# Residue replacements in a minibinder against a SnoaL-like protein

Target, a bacterial SnoaL-like domain-containing protein: MTNASEAVDDASQLRSLIEAWAEAVRAKDIDAVMRHYAPDVVVFDVMPPLFVKGAEAYRRNWQGWFDALDGQADFHFVELHLEVSGDLAYCFSVNRLRARYRDGAKHDAQTRATVCFRKIDGRWLVVHEHASVPMPVPETACS

Starting binder, 83 residues: GEQPLTEELLDELYRVMASYPKETEQAAGILRAYALRQLGAMGVPVDRALRIAGELFEPFETARTPEERDRKAQAAIRRILAE

Structure prediction before any mutation:
Amino acid sequence: MTNASEAVDDASQLRSLIEAWAEAVRAKDIDAVMRHYAPDVVVFDVMPPLFVKGAEAYRRNWQGWFDALDGQADFHFVELHLEVSGDLAYCFSVNRLRARYRDGAKHDAQTRATVCFRKIDGRWLVVHEHASVPMPVPETACS
Amino acid sequence: GEQPLTEELLDELYRVMASYPKETEQAAGILRAYALRQLGAMGVPVDRALRIAGELFEPFETARTPEERDRKAQAAIRRILAE
């Protein structure tokens, strides 16, 4: 059972990890983005496929998108909530990501994320990540 | 190596993009990111992937009906494959 001092230390470590991850996204630093993912992480991303299994597959998704960007990304947490209990933790957040593609098109999106961590061999690793957007209400098309 | 582009892949990219309403800049950015990730995973060079993603997205910006959008998308797919 984790005492109060150990839990505060874990929460501080996790908040540092989360902020380092955000900085890595802004810098398009793929090695830093992927540093704390478990090799067998499962991701439910905003878009298909149904899930992405494995850090290597998820790395390729990030790299493909980073390669298309002109300059750095503007990423921040609109809000973030973290809970730690023993060797498990989770956070959920609303994220804002703004970027420009190399062809001049823009990316400006808010997403919701839930990220689940497990402490494995003394290291906090992401074992599951879920990102979503609310389903938009369709407008009637003209014919 | 770039893997060969196929009609099946491009049609799948289009159908996924078409499954989301395009009423906001947020949707447009997310759908472009999706196409770029899929094309990049196949080894498509980034400049070509950006062009393909743009061509697949253009019918969502310019078509007035789903039927017109589908026709424009199929024409774009044929042009891309002819390259």

The binder's second helix lay across a site that included target M47, P48, W65, A68, Y101 and A109. Its third helix met target A68 and R102, and the loop after its first helix reached target P136 and P138. All structures and outcomes were computed, and none was tested experimentally.

## Trial 1: Y to W at position 20, E to F at 25, Q to W at 38

These replacements loosened the binder's predicted hold, so the start remained the running best. Loop residue 20 exchanged target M47 for V133 and P136. In helix 2, F25 packed more closely against target D108, W38 lost a marginal contact with target P48, and A33 lost its backbone hydrogen bond to target Y101. The individual effects were not separable.

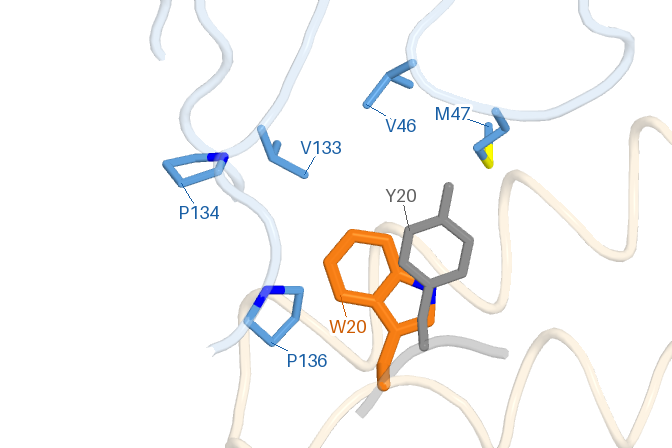
Y to W at position 20, with the old side chain gray, the new one orange, and target V46, M47, V133, P134 and P136 blue. Dashes in these pictures mark polar contacts in a single prediction; the text counts only contacts that most of the models share.

## Trial 2: Y to V at position 34

Introducing V34 into helix 2 lowered predicted affinity. Tyrosine had covered target M47 and P48, whereas valine reached only M47. Binder I30 also lost target M47, and a new contact between binder E12 and target P48 apparently did not compensate.

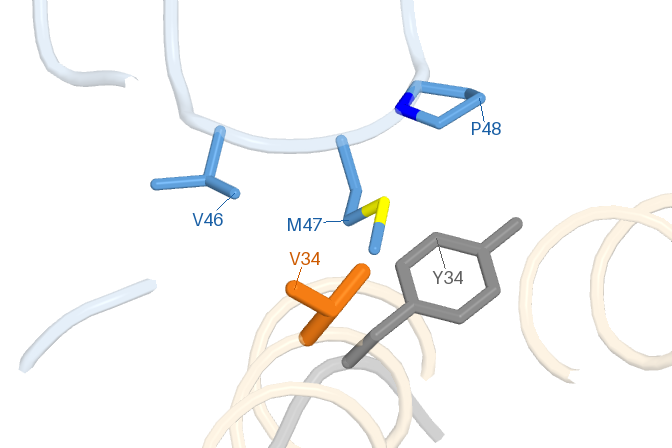
Y to V at position 34, with target V46, M47 and P48.

## Trial 3: V to W at position 16, A to Q at 33, L to Y at 50

This combination greatly destabilized the modelled complex, leaving no reliable binding pose. Binder V16 had contacted target P48, A33 target W65 and Y101, and L50 target A68, Y101 and R102. Every replacement added bulk, which may have crowded the interface.

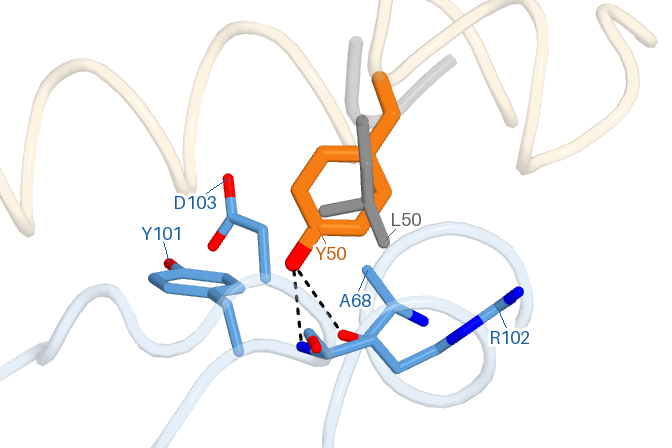
L to Y at position 50, with target A68, Y101, R102 and D103.

## Trial 4: E to R at position 25, R to V at 32, V to D at 46

With these replacements the predicted hold was far looser, and the binder's placement became uncertain. Binder E25 had only grazed target D108. Valine could not reproduce the salt bridge from binder R32 to target D103, and D46 put an acid where valine had met target D67 and A68. Either loss of complementarity could have contributed.

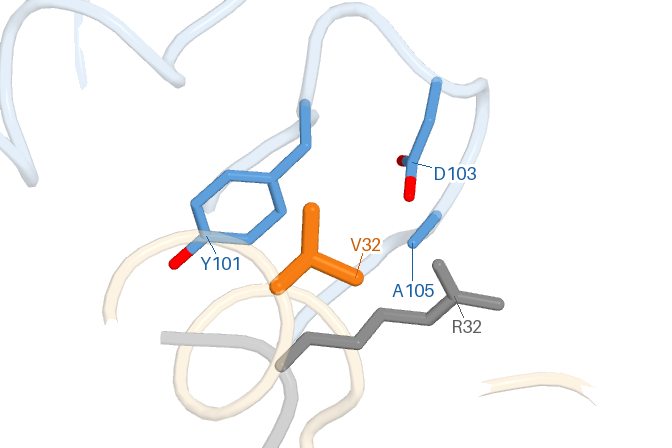
R to V at position 32, with target Y101, D103 and A105.

## Trial 5: L to K at position 36

Introducing K36 into helix 2 sharply lowered predicted affinity, and no dependable pose emerged. Leucine had rested against target A68 and Y101, a largely nonpolar patch where burying a charge was probably costly.

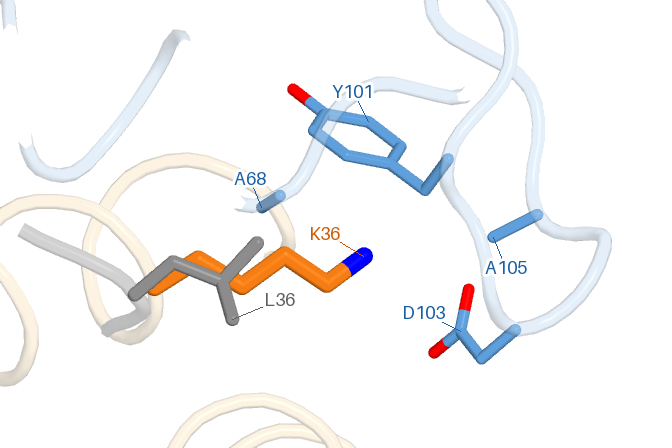
L to K at position 36, with target A68, Y101, D103 and A105.

## Trial 6: L to I at position 13

I13 stabilized the modelled complex and was carried forward. Neither side chain at this helix 1 position touched the target consistently, and the binder lost R32's salt bridge to target D103 and A33's hydrogen bond to target Y101. The contacts did not explain the gain.

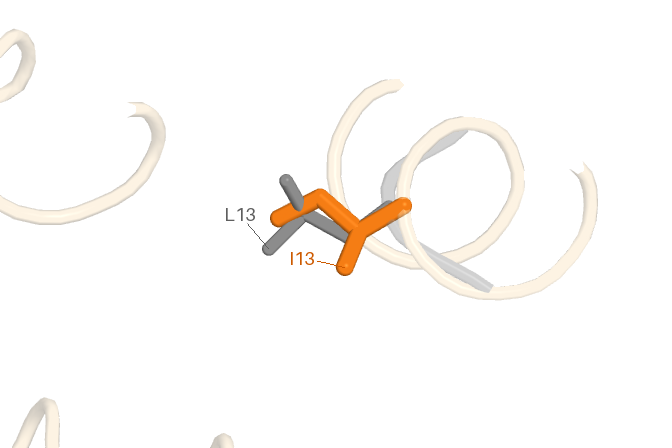
L to I at position 13, with no target residue close enough to draw.

## Trial 7: A to G at position 33, L to V at 36, F to L at 57

Together these replacements tightened the predicted hold, and all entered the running best. Binder G33 made a backbone hydrogen bond to target Y101, which alanine had only brushed. V36 exchanged packing on target A68 and Y101 for light contact with G64 and A68, while binder position 57 stayed off the interface.

Binder R32 regained its salt bridge, V46 gained target R102, and R37 traded a salt bridge with target D45 for packing against W65. Smaller side chains may have let helix 2 settle better, although no replacement was isolated.

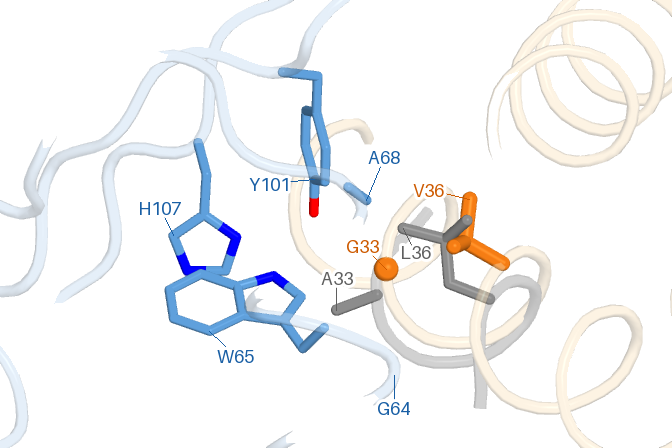
L to V at position 36 and A to G at 33, with target G64, W65, A68, Y101 and H107.

## Trial 8: L to K at position 50

Introducing K50 into helix 3 greatly reduced predicted affinity, and the binder could not be placed reliably. Leucine had nestled among target A68, Y101, R102 and D103. Lysine probably suited that packing poorly and may have been repelled by R102.

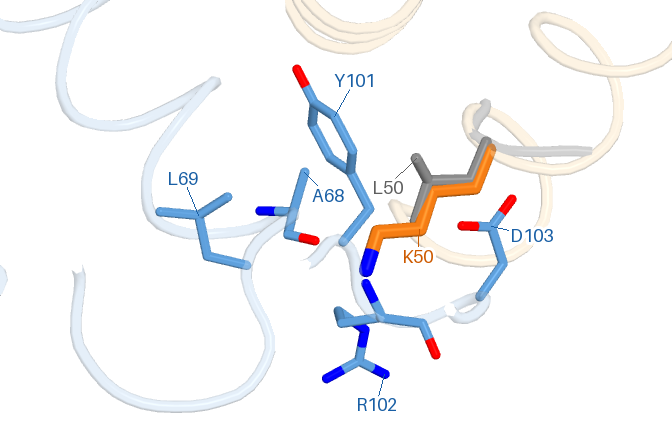
L to K at position 50, laid onto the earlier design's pose, with target A68, L69, Y101, R102 and D103.

## Trial 9: I to F at position 30

F30 left the modelled complex about as stable and was not retained. From helix 2, the ring kept target M47 and A109 and added target V46, H107, T111 and V133. There appeared to be room here, but filling it brought no clear benefit.

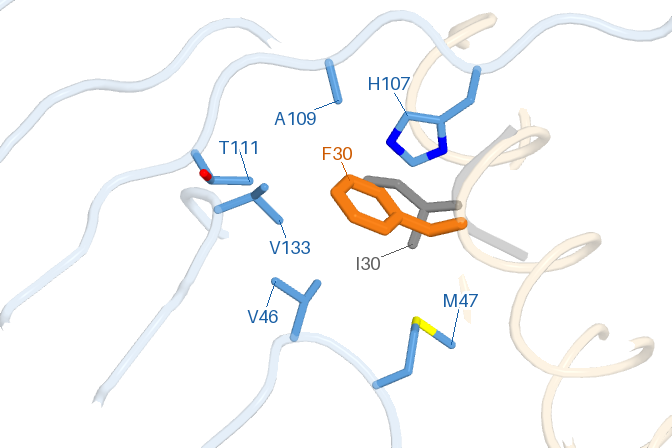
I to F at position 30, with target V46, M47, H107, A109, T111 and V133.

## Trial 10: Y to I at position 34

With I34 the predicted hold was far looser, and no trustworthy pose remained. Like valine, isoleucine probably lacked the reach and flat surface with which tyrosine covered target M47 and P48.

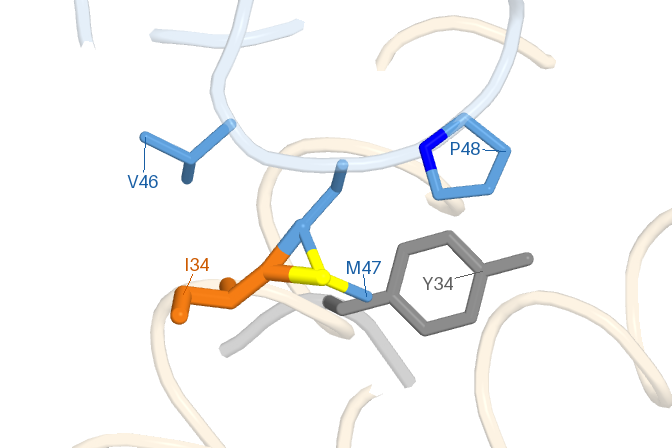
Y to I at position 34, with target V46, M47 and P48.

## Trial 11: L to F at position 50

Introducing F50 sharply lowered predicted affinity and left the pose unresolved. Because phenylalanine is also nonpolar, the result suggested that the space between target A68, Y101, R102 and D103 was selective for size and shape.

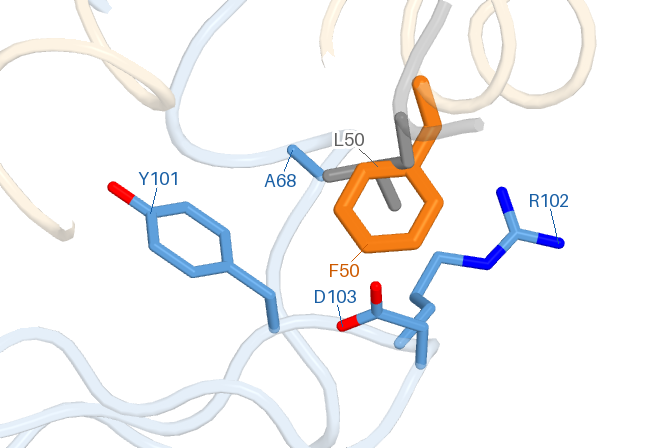
L to F at position 50, with target A68, Y101, R102 and D103.

## Trial 12: R to M at position 64

M64 left predicted stability essentially unchanged and was not kept. Neither residue at this binder loop position made lasting contact with the target, consistent with the neutral result.

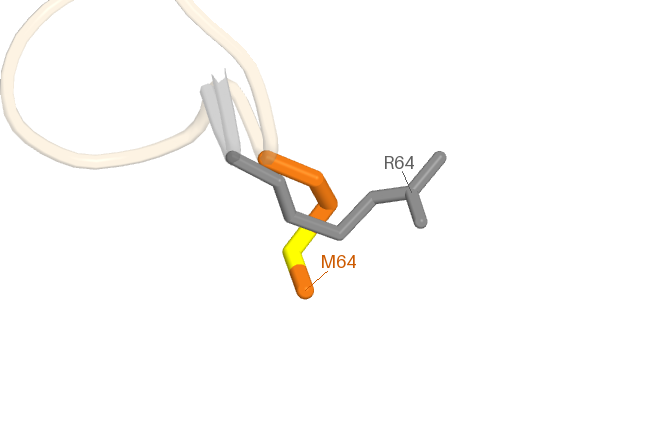
R to M at position 64, with no target residue close enough to draw.

## Trial 13: L to F at position 31, R to H at 32, L to F at 50

This set greatly loosened the predicted hold and gave no reliable pose. Binder L31 had contacted target M47, and R32 had lain against target Y101 and A105 while pairing with D103. F50 had been disruptive alone, so the other replacements could not be judged.

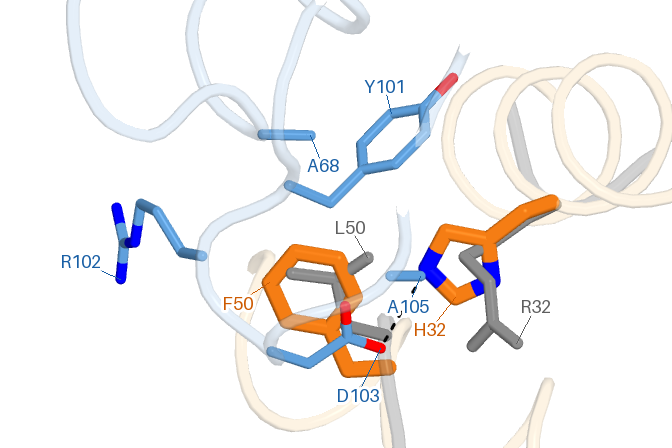
L to F at position 50 and R to H at 32, with target A68, Y101, R102, D103 and A105.

## Trial 14: E to P at position 23

Introducing P23 kept predicted affinity about level, and the running best stood. In the binder's loop, E23 had touched the like-charged target E139. Proline removed that contact, but its backbone constraints may have offset any relief.

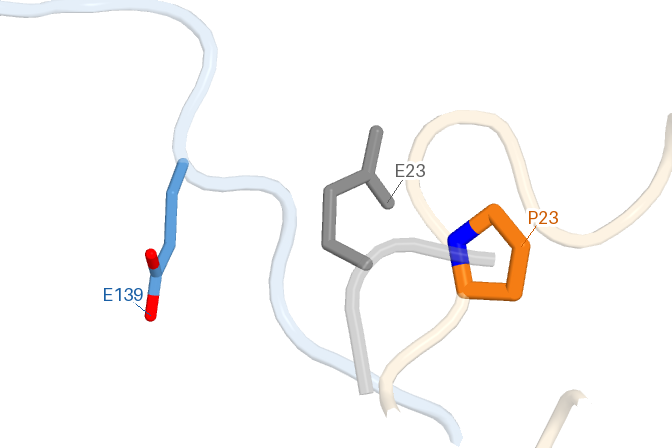
E to P at position 23, with target E139.

## Trial 15: E to R at position 23, Q to T at 26, Y to Q at 34

These replacements strongly destabilized the modelled complex. Binder R23 lost contact with target E139, and T26 kept target A109 but hydrogen-bonded to the backbone of D108 instead of Q110. Binder Q34 kept target M47 and replaced packing on P48 with a hydrogen bond to its backbone. Given the earlier results at position 34, losing the ring was a plausible but unisolated cause.

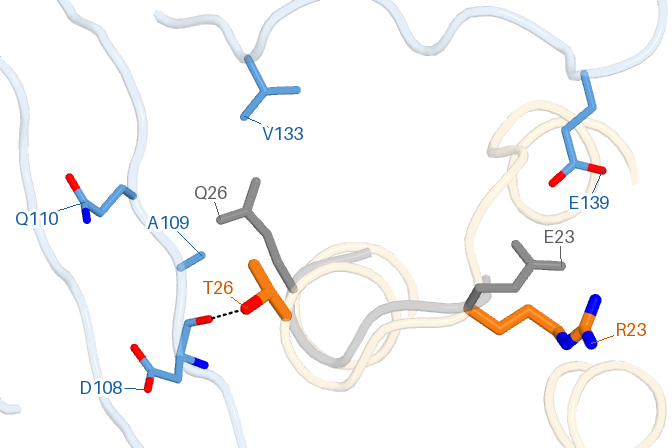
Q to T at position 26 and E to R at 23, with target D108, A109, Q110, V133 and E139.

## Trial 16: E to V at position 23

V23 tightened the predicted hold and joined the running best. Valine made no persistent target contact, but binder K22 formed a salt bridge with target E139, and binder P21 shifted from target P136 to P138. Proline had also removed the acid without benefit, so the gain may have depended on this new pairing.

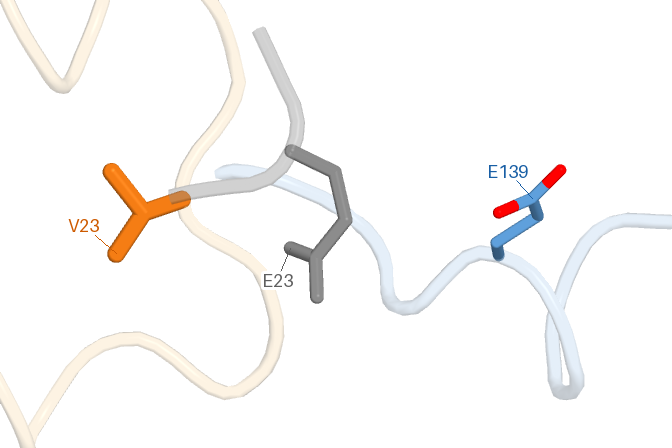
E to V at position 23, with target E139.

## Trial 17: L to S at position 31, V to E at 46, D to L at 47

Introducing these replacements greatly lowered predicted affinity, with no well-defined pose. Binder L31 had packed against target M47, and binder V46 against target A68 and R102, while binder D47 had paired with R102. Making the nonpolar contacts polar and removing the salt bridge could each have contributed.

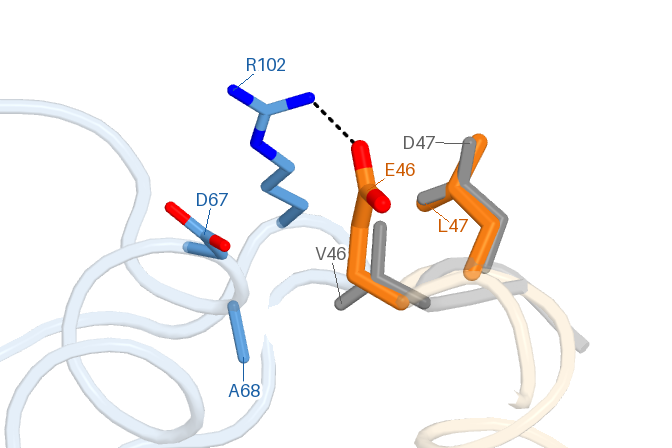
V to E at position 46 and D to L at 47, with target D67, A68 and R102.

## The best design and what the predictions favored

The design from trial 16, carrying I13, V23, G33, V36 and L57, was best overall. Its interface was confidently predicted and ranked far above that of the start.

Final sequence: GEQPLTEELLDEIYRVMASYPKVTEQAAGILRGYAVRQLGAMGVPVDRALRIAGELLEPFETARTPEERDRKAQAAIRRILAE

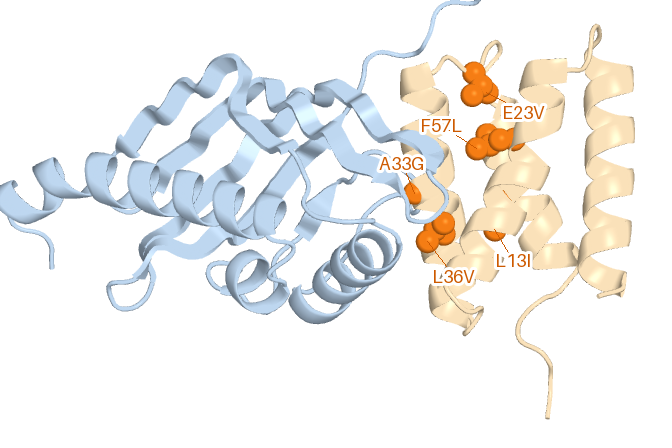
The final complex, with the target pale blue, the binder pale orange and side chains that differ from the start as orange spheres.

The predictions favored an interface carried by binder helices 2 and 3. The clearest preferences were for aromatic Y34 over target M47 and P48, leucine at position 50 against target A68 and Y101, and a nonpolar residue at 36. Binder position 30 accepted either isoleucine or phenylalanine, and the smaller G33, V36 and L57 were favored as a group. I13 helped without touching the target.

Around this core, the best model paired binder K22, R32 and D47 with target E139, D103 and R102, respectively, and kept binder L31 and V46 nonpolar, although none of these was varied alone. Near target E139, valine was preferred to glutamate or proline at binder position 23. The predictions argued against lysine at binder positions 36 and 50, an aromatic ring at 50, and giving up the ring at 34.